# A nanobody against an MntA family antitoxin

The target was a type VII toxin-antitoxin system MntA family adenylyltransferase antitoxin from Gammaproteobacteria: MPQSGQATENATLQAVRALLPALVAQGVSTVIVFGSAARNALHFDSDLDIAVQLAQPLCLAKRQQLIELLTLATGRAIDLIDLRTVGEPLRGQILHTGIRLHGSTEDYANIMQKHVYDMEDFMPYVARLHQERQKAWLK

The starting binder was a nanobody: QVQLVESGGGLVQAEGSLRLSCLVSGDISSSAIMGWYRQAPGKQREFVARIFGDLPPLYADSVRGRFTISKDNSKKTLYLQMGSLQPEDTAVYYCRLFFSEMYWGQGTQVTVSS

Predicted complex (target, then binder):
Amino acid sequence: MPQSGQATENATLQAVRALLPALVAQGVSTVIVFGSAARNALHFDSDLDIAVQLAQPLCLAKRQQLIELLTLATGRAIDLIDLRTVGEPLRGQILHTGIRLHGSTEDYANIMQKHVYDMEDFMPYVARLHQERQKAWLK
Amino acid sequence: QVQLVESGGGLVQAEGSLRLSCLVSGDISSSAIMGWYRQAPGKQREFVARIFGDLPPLYADSVRGRFTISKDNSKKTLYLQMGSLQPEDTAVYYCRLFFSEMYWGQGTQVTVSS
């Protein structure tokens, strides 16, 4: 499907797309923008919420390097999330509301599979809790 | 494998102008971010300006309207044209390049007398 020529990406997304080759050279394999940038709801002082995946969990030095690159490219403060270590409910929010700017279908499917697995373990507990509350109402 | 050499610093009176140059040795990726930072004695190094592909240049608020960043790809040189200089612009100015590696130049001193 062709992209609309009338609706241009916001300048922040354009800057992240332009930075993708440098991010890949730094070892980044997946890039997902989420939060206000993904909803096209940025204000001039909004942070950029962005999730990345590398071959290893982010160490402090690599995290600082990526934040600096993203800050320079976008002019914004960066909230950088590591997809290898992120938990729920944030992982689900990133997957459901984020814009994937880079990444293989295989890597994305693996992250989604982990999300679904964790929710399947959690959902039966939530269902039992609701069932017990219903029993209390009926006495 | 990339080296950055700044030049063009010096002593200048307030309201004066200088143009800094940064010569880049080696090939520059079109996706590299190039920029200028500065550090006054006893202060943290701070961002001044960056140029990135076809995007509009980005400037620190303190220099917007007075400084202009540009590059000449044929000469492999990054420039910072500094106008309306004030004593608070006194600092060592550093060129920086970001891509697969992050590089700094050695710096060039700019001193603005009142």
């Amino acid at each position: 499907m062709p992209q609309s020529g009338q609706a241009t990406e916001n300048a922040t997304l354009q800057a992240v797309r332009a930075l993708l080759p440098a991010l890949v050279a730094q070892g980044v394999s997946t890039v997902i923008v989420f939060g206000s940038a993904a909803r096209n709801a940025l204000h001039f002082d909004s942070d950029l919420d962005i999730a990345v995946q590398l071959a290893q969990p982010l160490c402090l030095a690599k995290r600082q390097q990526l934040i600096e690159l993203l800050t320079l490219a976008t002019g914004r403060a960066i909230d950088l999330i590591d997809l290898r270590t992120v938990g729920e409910p944030l992982r689900g929010q990133i997957l459901h509301t984020g814009i994937r700017l880079h990444g293989s279908t295989e890597d994305y499917a693996n992250i989604m599979q982990k999300h679904v697995y964790d929710m399947e373990d959690f959902m039966p507990y939530v269902a039992r809790l609701h069932q017990e509350r219903q029993k209390a109402w009926l006495k | 494998q990339v080296q950055l050499v700044e030049s063009g610093g010096g002593l200048v009176q307030a309201e004066g102008s200088l143009r800094l140059s940064c010569l880049v040795s080696g090939d520059i990726s079109s996706s590299a971010i190039m920029g200028w930072y500065r550090q006054a004695p006893g202060k943290q190094r701070e961002f001044v300006a960056r140029i990135f592909g076809d995007l509009p240049p980005l400037y620190a608020d303190s220099v917007r309207g007075r400084f202009t960043i540009s590059k000449d790809n044929s000469k492999k040189t990054l420039y910072l044209q500094m106008g309306s200089l004030q004593p608070e612009d006194t600092a060592v100015y550093y060129c920086r390049l970001f891509f697969s590696e992050m590089y700094w130049g050695q710096g060039t001193q700019v001193t603005v007398s009142s």

Residues are numbered sequentially along each chain, not by an antibody scheme. All structures and changes in binding described here were computed, not measured.

The site was a largely hydrophobic helical surface, with target A15, A18, L19 and A22 on one stretch and E68, L69, L72 and A73 on another. The binder's CDR2 covered the first through F52 and L55, while R50 hydrogen-bonded to the backbone of target L72 and A73. In CDR3, F98 lay against the second stretch and R96 formed a salt bridge with target E68.

## The CDR loops on the helical face

Trial 1 introduced M34->I and F98->H, and predicted affinity rose. Binder position 34 made no lasting contact with either side chain. F98 had rested on target E68, L69 and L72, whereas the smaller, more polar histidine kept only L69. Elsewhere, binder S31 gained a hydrogen bond to the backbone of target A18, and binder L58 met target G75. These may have contributed, but neither mutation could be credited alone. This became the best design so far.

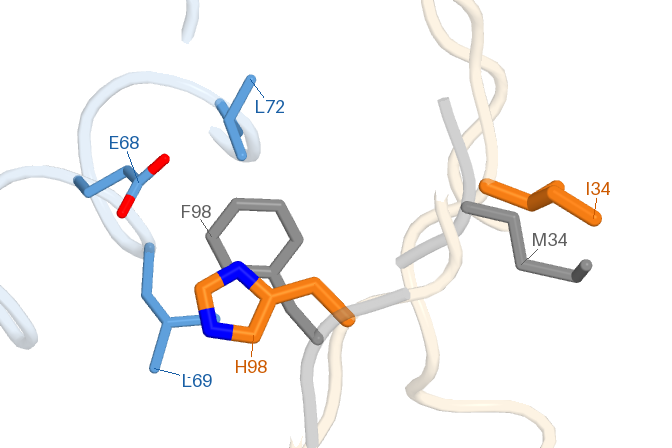
F98->H and M34->I with target E68, L69 and L72; old side chains are gray, new ones orange and target residues blue. These views use one predicted model apiece and draw its polar contacts as dashes; a bond that most other predictions lack is treated as absent in the text.

Trial 2 paired F52->W with M102->F and ranked far worse. Tryptophan covered the same target residues as phenylalanine: A15, A18, L19 and A73. F102 leaned on target L69, where methionine had grazed E68. Binder S31 lost its hold on target A18 and P21, and binder L55 left target A15, so the added bulk may have unsettled neighboring contacts. The pair was dropped.

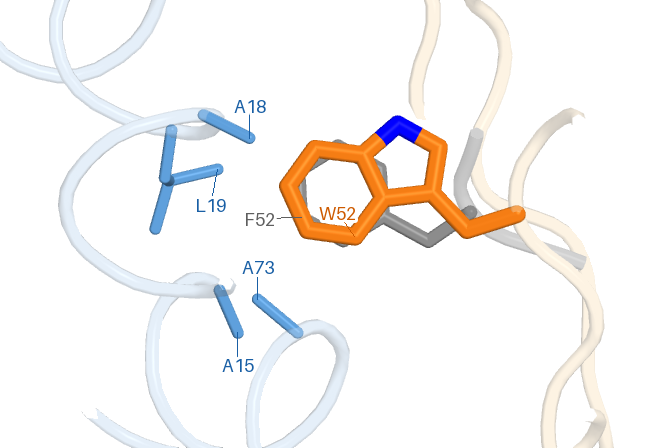
F52->W with target A15, A18, L19 and A73.

In trial 3, R50->L, R96->H and F99->Y were computed to be strongly unfavorable, and were discarded. The binder could not be placed reliably, leaving only the old contacts as clues. Leucine could not supply R50's hydrogen bonds, and histidine was a poor substitute in the salt bridge to target E68. Tyrosine added a hydroxyl to a ring that had lain on target P21, A22 and A25.

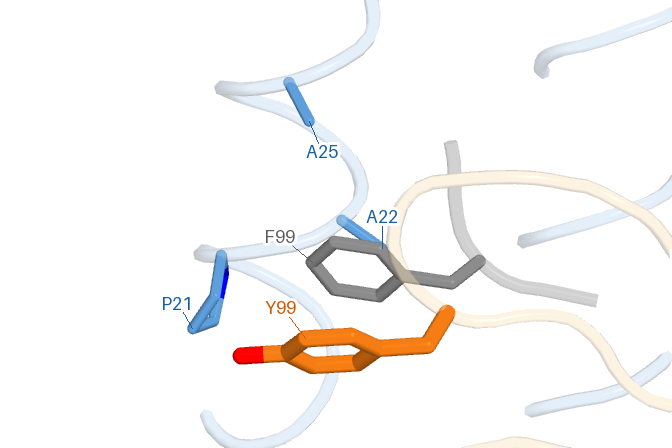
F99->Y laid onto the earlier pose, with target P21, A22 and A25.

With F52->W, L58->A and H98->Y in trial 4, the modelled interface improved. W52 kept its predecessor's partners, A58 skimmed target T74 instead of resting on G75, and Y98 reached target A22 as well as L69, spanning both helical stretches. The binder shifted, giving up the contacts of S31 and F99 with target P21, and the S31 hydrogen bond. In exchange, framework Y37 met target T71 and hydrogen-bonded to the L72 backbone, while framework F47 reached target G75.

All three mutations were carried forward. W52 had now appeared in opposite outcomes, suggesting that its accompanying mutations mattered.

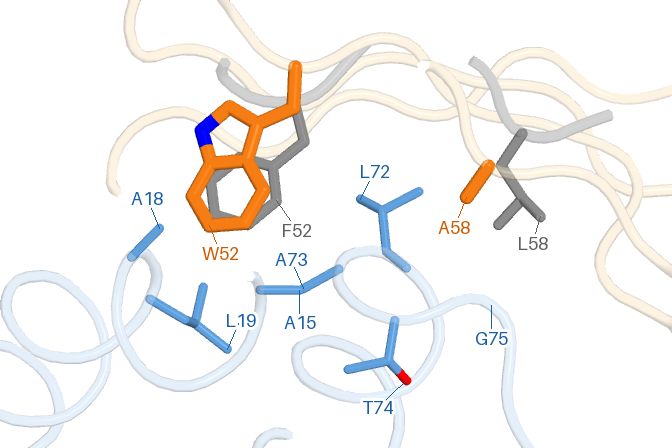
F52->W and L58->A with target A15, A18, L19 and L72 through G75.

## Around target L72 to G75

G35->S and A58->G, in trial 5, were predicted to be severely damaging and were rejected. No dependable binding mode emerged. Binder G35 had sat just within reach of target L72, where even serine might have been crowded, and glycine at 58 may have loosened CDR2.

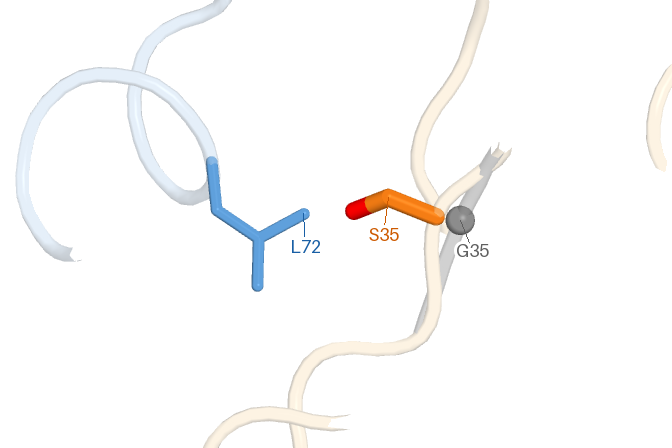
G35->S laid onto the earlier pose, with target L72.

Trial 6 combined R50->K, L55->R and A58->D, and predicted affinity fell sharply. The binder docked differently, with K50 bonding to the backbone of target G75, whereas R50 had lain against L72 and bonded to the A73 backbone. R55 brushed target L72, and D58 found no regular partner. Lysine preserves charge but lacks arginine's flat, branched array of hydrogen-bond donors, which may have held the earlier arrangement. None was kept.

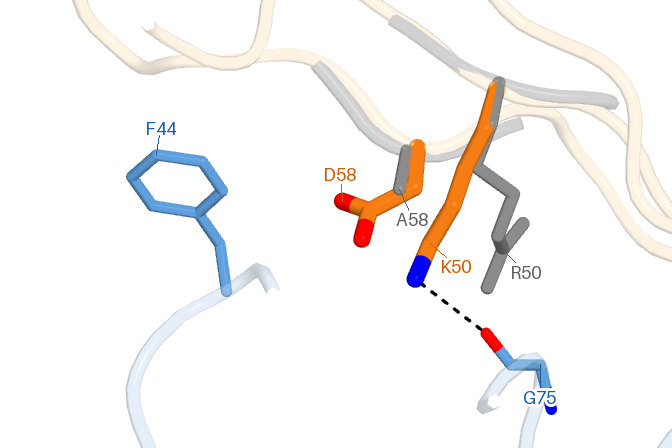
R50->K and A58->D with target F44 and G75, the old binder laid onto the new pose.

## The patches at target L19 and L69

Trial 7, W52->M with Y98->T, ranked worse and was set aside. Methionine retained tryptophan's partners, but the short threonine touched only target L69, losing A22. As the binder shifted, its I33 traded target A73 for L19, and its Y37 lost both target T71 and the hydrogen bond to L72. New contacts from binder S31 and L55 apparently did not compensate. Broad aromatic rings may have filled this surface better.

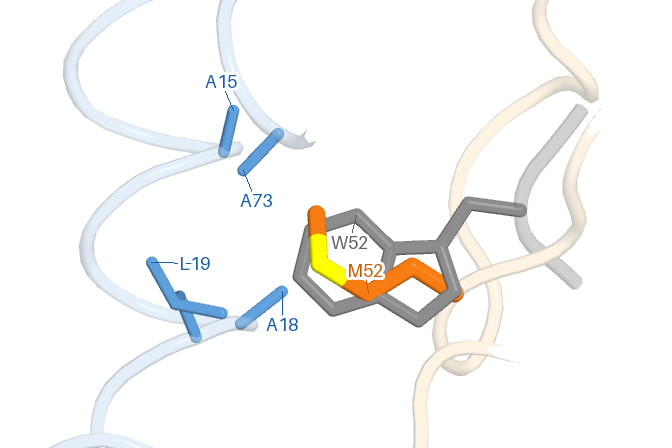
W52->M with target A15, A18, L19 and A73.

For trial 8, I33->W and Y98->W were computed to be highly unfavorable, and neither was retained. The complex was too uncertain to read. Binder I33 had fitted against target L72 and A73, and Y98 between target A22 and L69, so either tryptophan might have been too large.

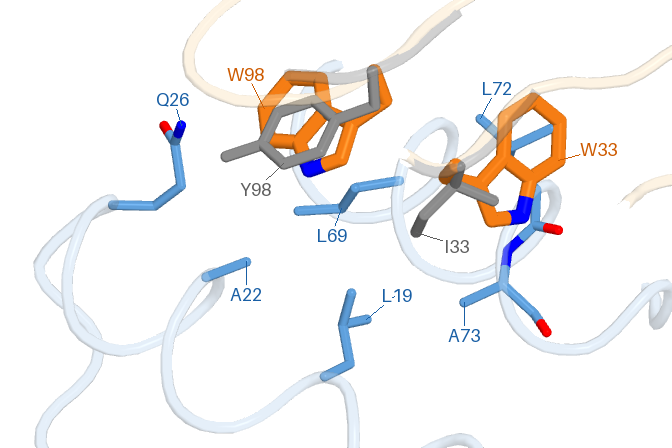
Y98->W and I33->W laid onto the earlier pose, with target L19, A22, L69, L72 and A73.

Trial 9 brought R50->N, W52->Y and A58->S, and ranked much worse, with no trustworthy placement. Asparagine was probably too short to reach the target backbone as arginine had. Tyrosine also brought a hydroxyl toward the nonpolar patch around target L19, while serine altered a marginal contact with T74. The best design so far stood.

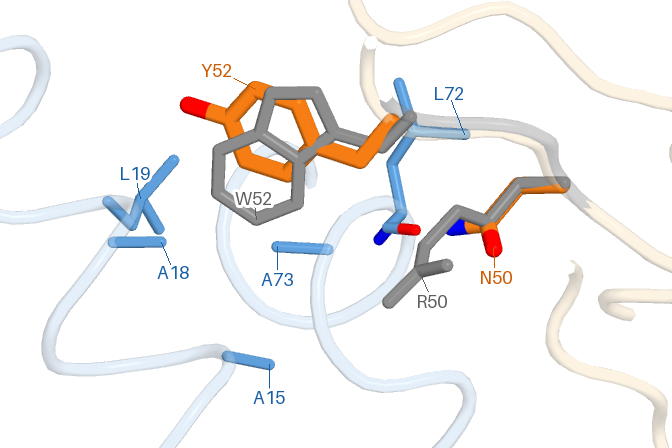
W52->Y and R50->N laid onto the earlier pose, with target A15, A18, L19, L72 and A73.

## The rim and center of the interface

In trial 10, S30->D and S100->G were predicted to be advantageous, and both were adopted. Binder position 30 stayed clear of the target, glycine gave up serine's faint contact with target Q26, and binder Y37 lost target T71. The contacts did not explain the gain.

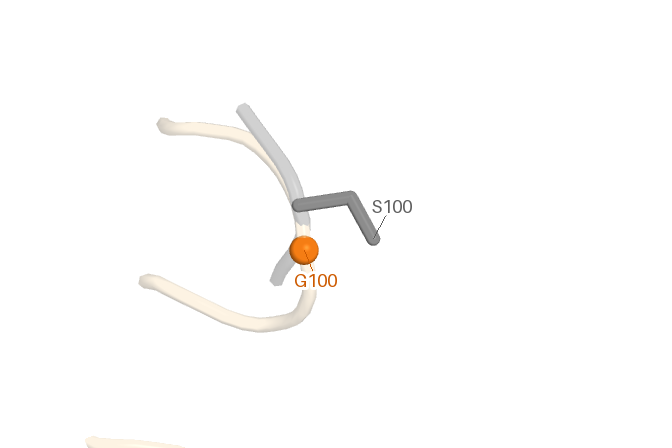
S100->G, with no target residue close enough to be drawn.

The modelled interface deteriorated badly with R50->K and L55->N in trial 11, so both were dropped. As in trial 6, the binder sat differently and K50 bonded to the target G75 backbone, abandoning arginine's bonds to L72 and A73. L55 had rested on target Q14 and A15, but N55 merely grazed L72. The repeat pointed toward lysine, although position 55 had changed both times.

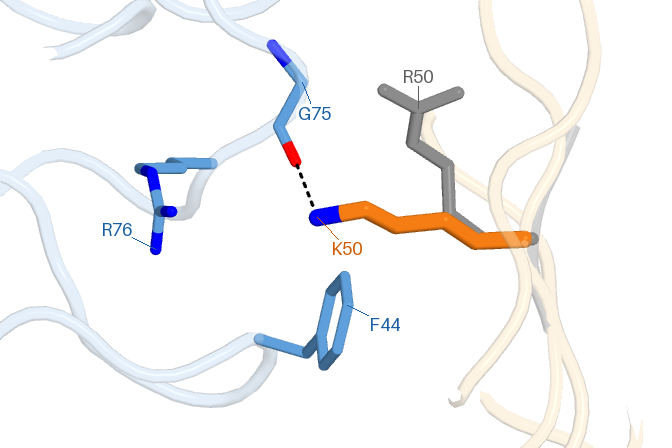
R50->K with target F44, G75 and R76, the old binder laid onto the new pose.

Trial 12 tested G35->Y with W52->F, and predicted affinity dropped steeply. The variant had no credible docked structure and was discarded. Phenylalanine had occupied position 52 in earlier well-defined complexes, making the large tyrosine beside target L72 the likelier problem.

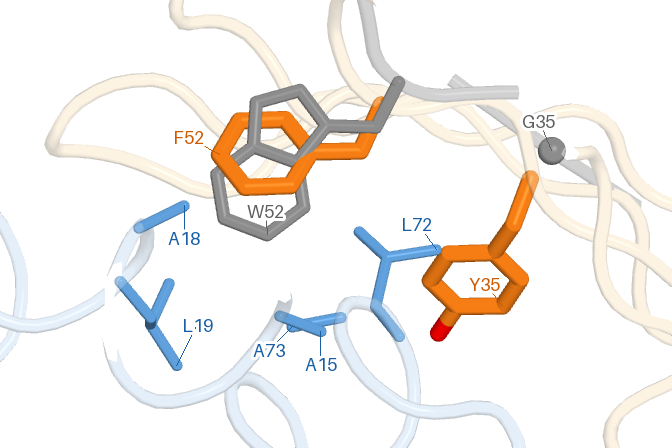
W52->F and G35->Y laid onto the earlier pose, with target A15, A18, L19, L72 and A73.

R50->A and Y98->I ranked far worse in trial 13 and were not kept. Again the binder's position was unresolved. Alanine removed the hydrogen bonds to the backbone of target L72 and A73, and isoleucine may have been unable to span target A22 and L69.

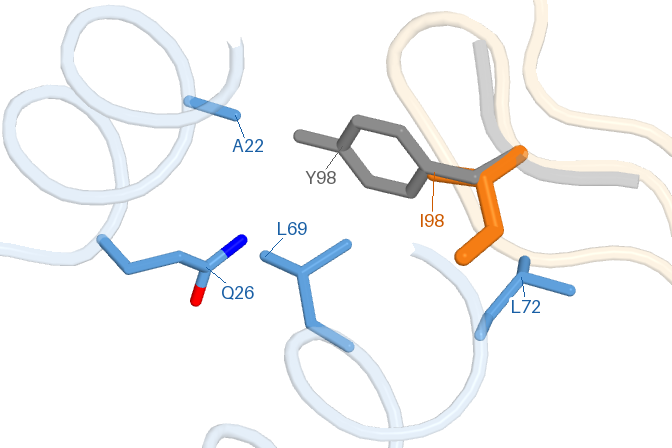
Y98->I laid onto the earlier pose, with target A22, Q26, L69 and L72.

## Target E68 and the aromatic contacts

Trial 14 made P56->K and R96->S, which were computed to be unfavorable and were rejected. Serine gave up the salt bridge to target E68 and only skimmed L72. Lysine lost proline's light contact with target A11 and Q14. Binder L55 and M102 also let go of target A15 and L69, respectively, though binder Y37 settled against L72. The missing charge pair was a plausible cause, but removing proline could also have loosened CDR2.

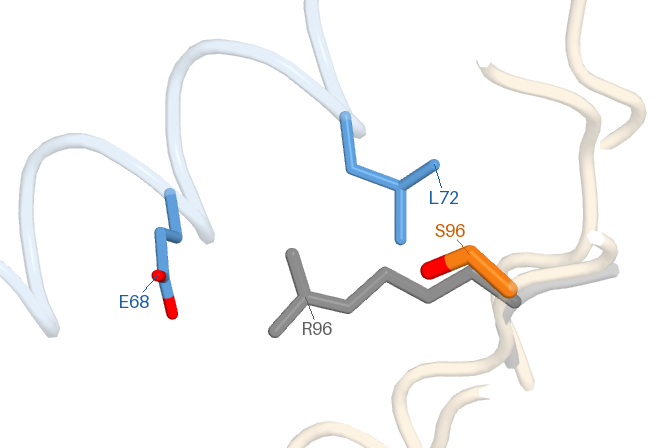
R96->S with target E68 and L72.

In trial 15, Y59->A and Y98->F were predicted to be tolerated, ranking about level with the best design so far, which stayed. Binder position 59 had no lasting contact before or after. F98 still spanned target A22 and L69, suggesting that the ring mattered more than the hydroxyl.

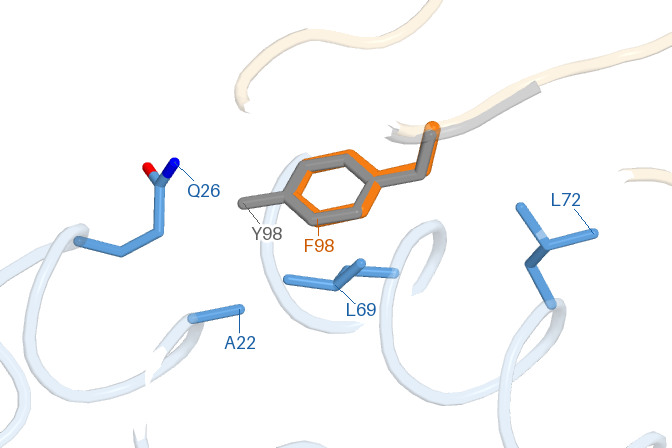
Y98->F with target A22, Q26, L69 and L72.

Trial 16, W52->F with Y98->F, left predicted affinity essentially unchanged and was not adopted. F52 lost target A15 but held A18, L19 and A73, while F98 kept tyrosine's partners. This strengthened the suspicion that G35->Y had caused the decline in trial 12.

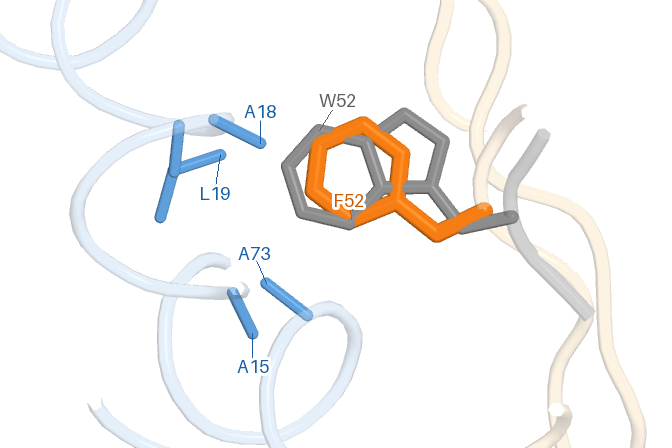
W52->F with target A15, A18, L19 and A73.

## What this target wants from a binder

The best design overall came from trial 10 and ranked far better than the start, with a confidently modelled interface. It carried S30->D, M34->I, F52->W, L58->A, F98->Y and S100->G: QVQLVESGGGLVQAEGSLRLSCLVSGDISDSAIIGWYRQAPGKQREFVARIWGDLPPAYADSVRGRFTISKDNSKKTLYLQMGSLQPEDTAVYYCRLYFGEMYWGQGTQVTVSS

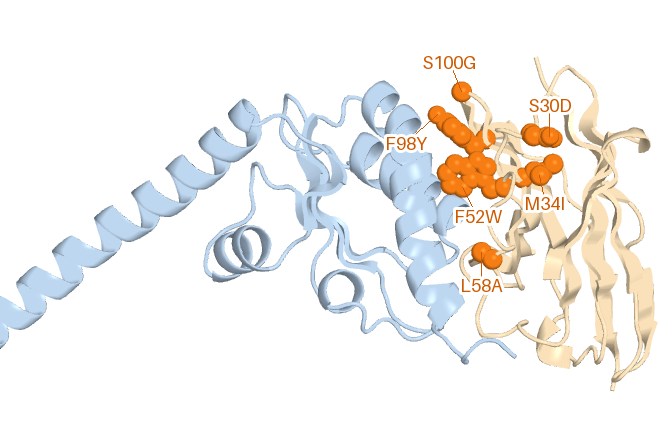
The final complex, with the target pale blue, the binder pale orange and side chains that differ from the start as orange spheres.

Because mutations always came in groups, preferences at single positions remain inferences. The predictions favor arginine at binder position 50, bonding to the backbone of target L72 and A73, and arginine at 96, pairing with target E68. They favor tryptophan or phenylalanine at 52 over target A18, L19 and A73, and tyrosine or phenylalanine at 98 across target A22 and L69.

Around these, the favored design used binder I33, F47 and M102 to surround target L72, Y37 to bond to its backbone, and L55 to cover target Q14 and A15. Binder D61 and R64 rested on target F44, with D61 near the like-charged target D45, a possible repulsion that went untested.

The predictions argue against replacing R50, even with lysine, against losing the R96 salt bridge, and against polar residues at 55. They also disfavor crowding target L72 with tryptophan at binder position 33 or anything larger than glycine at 35.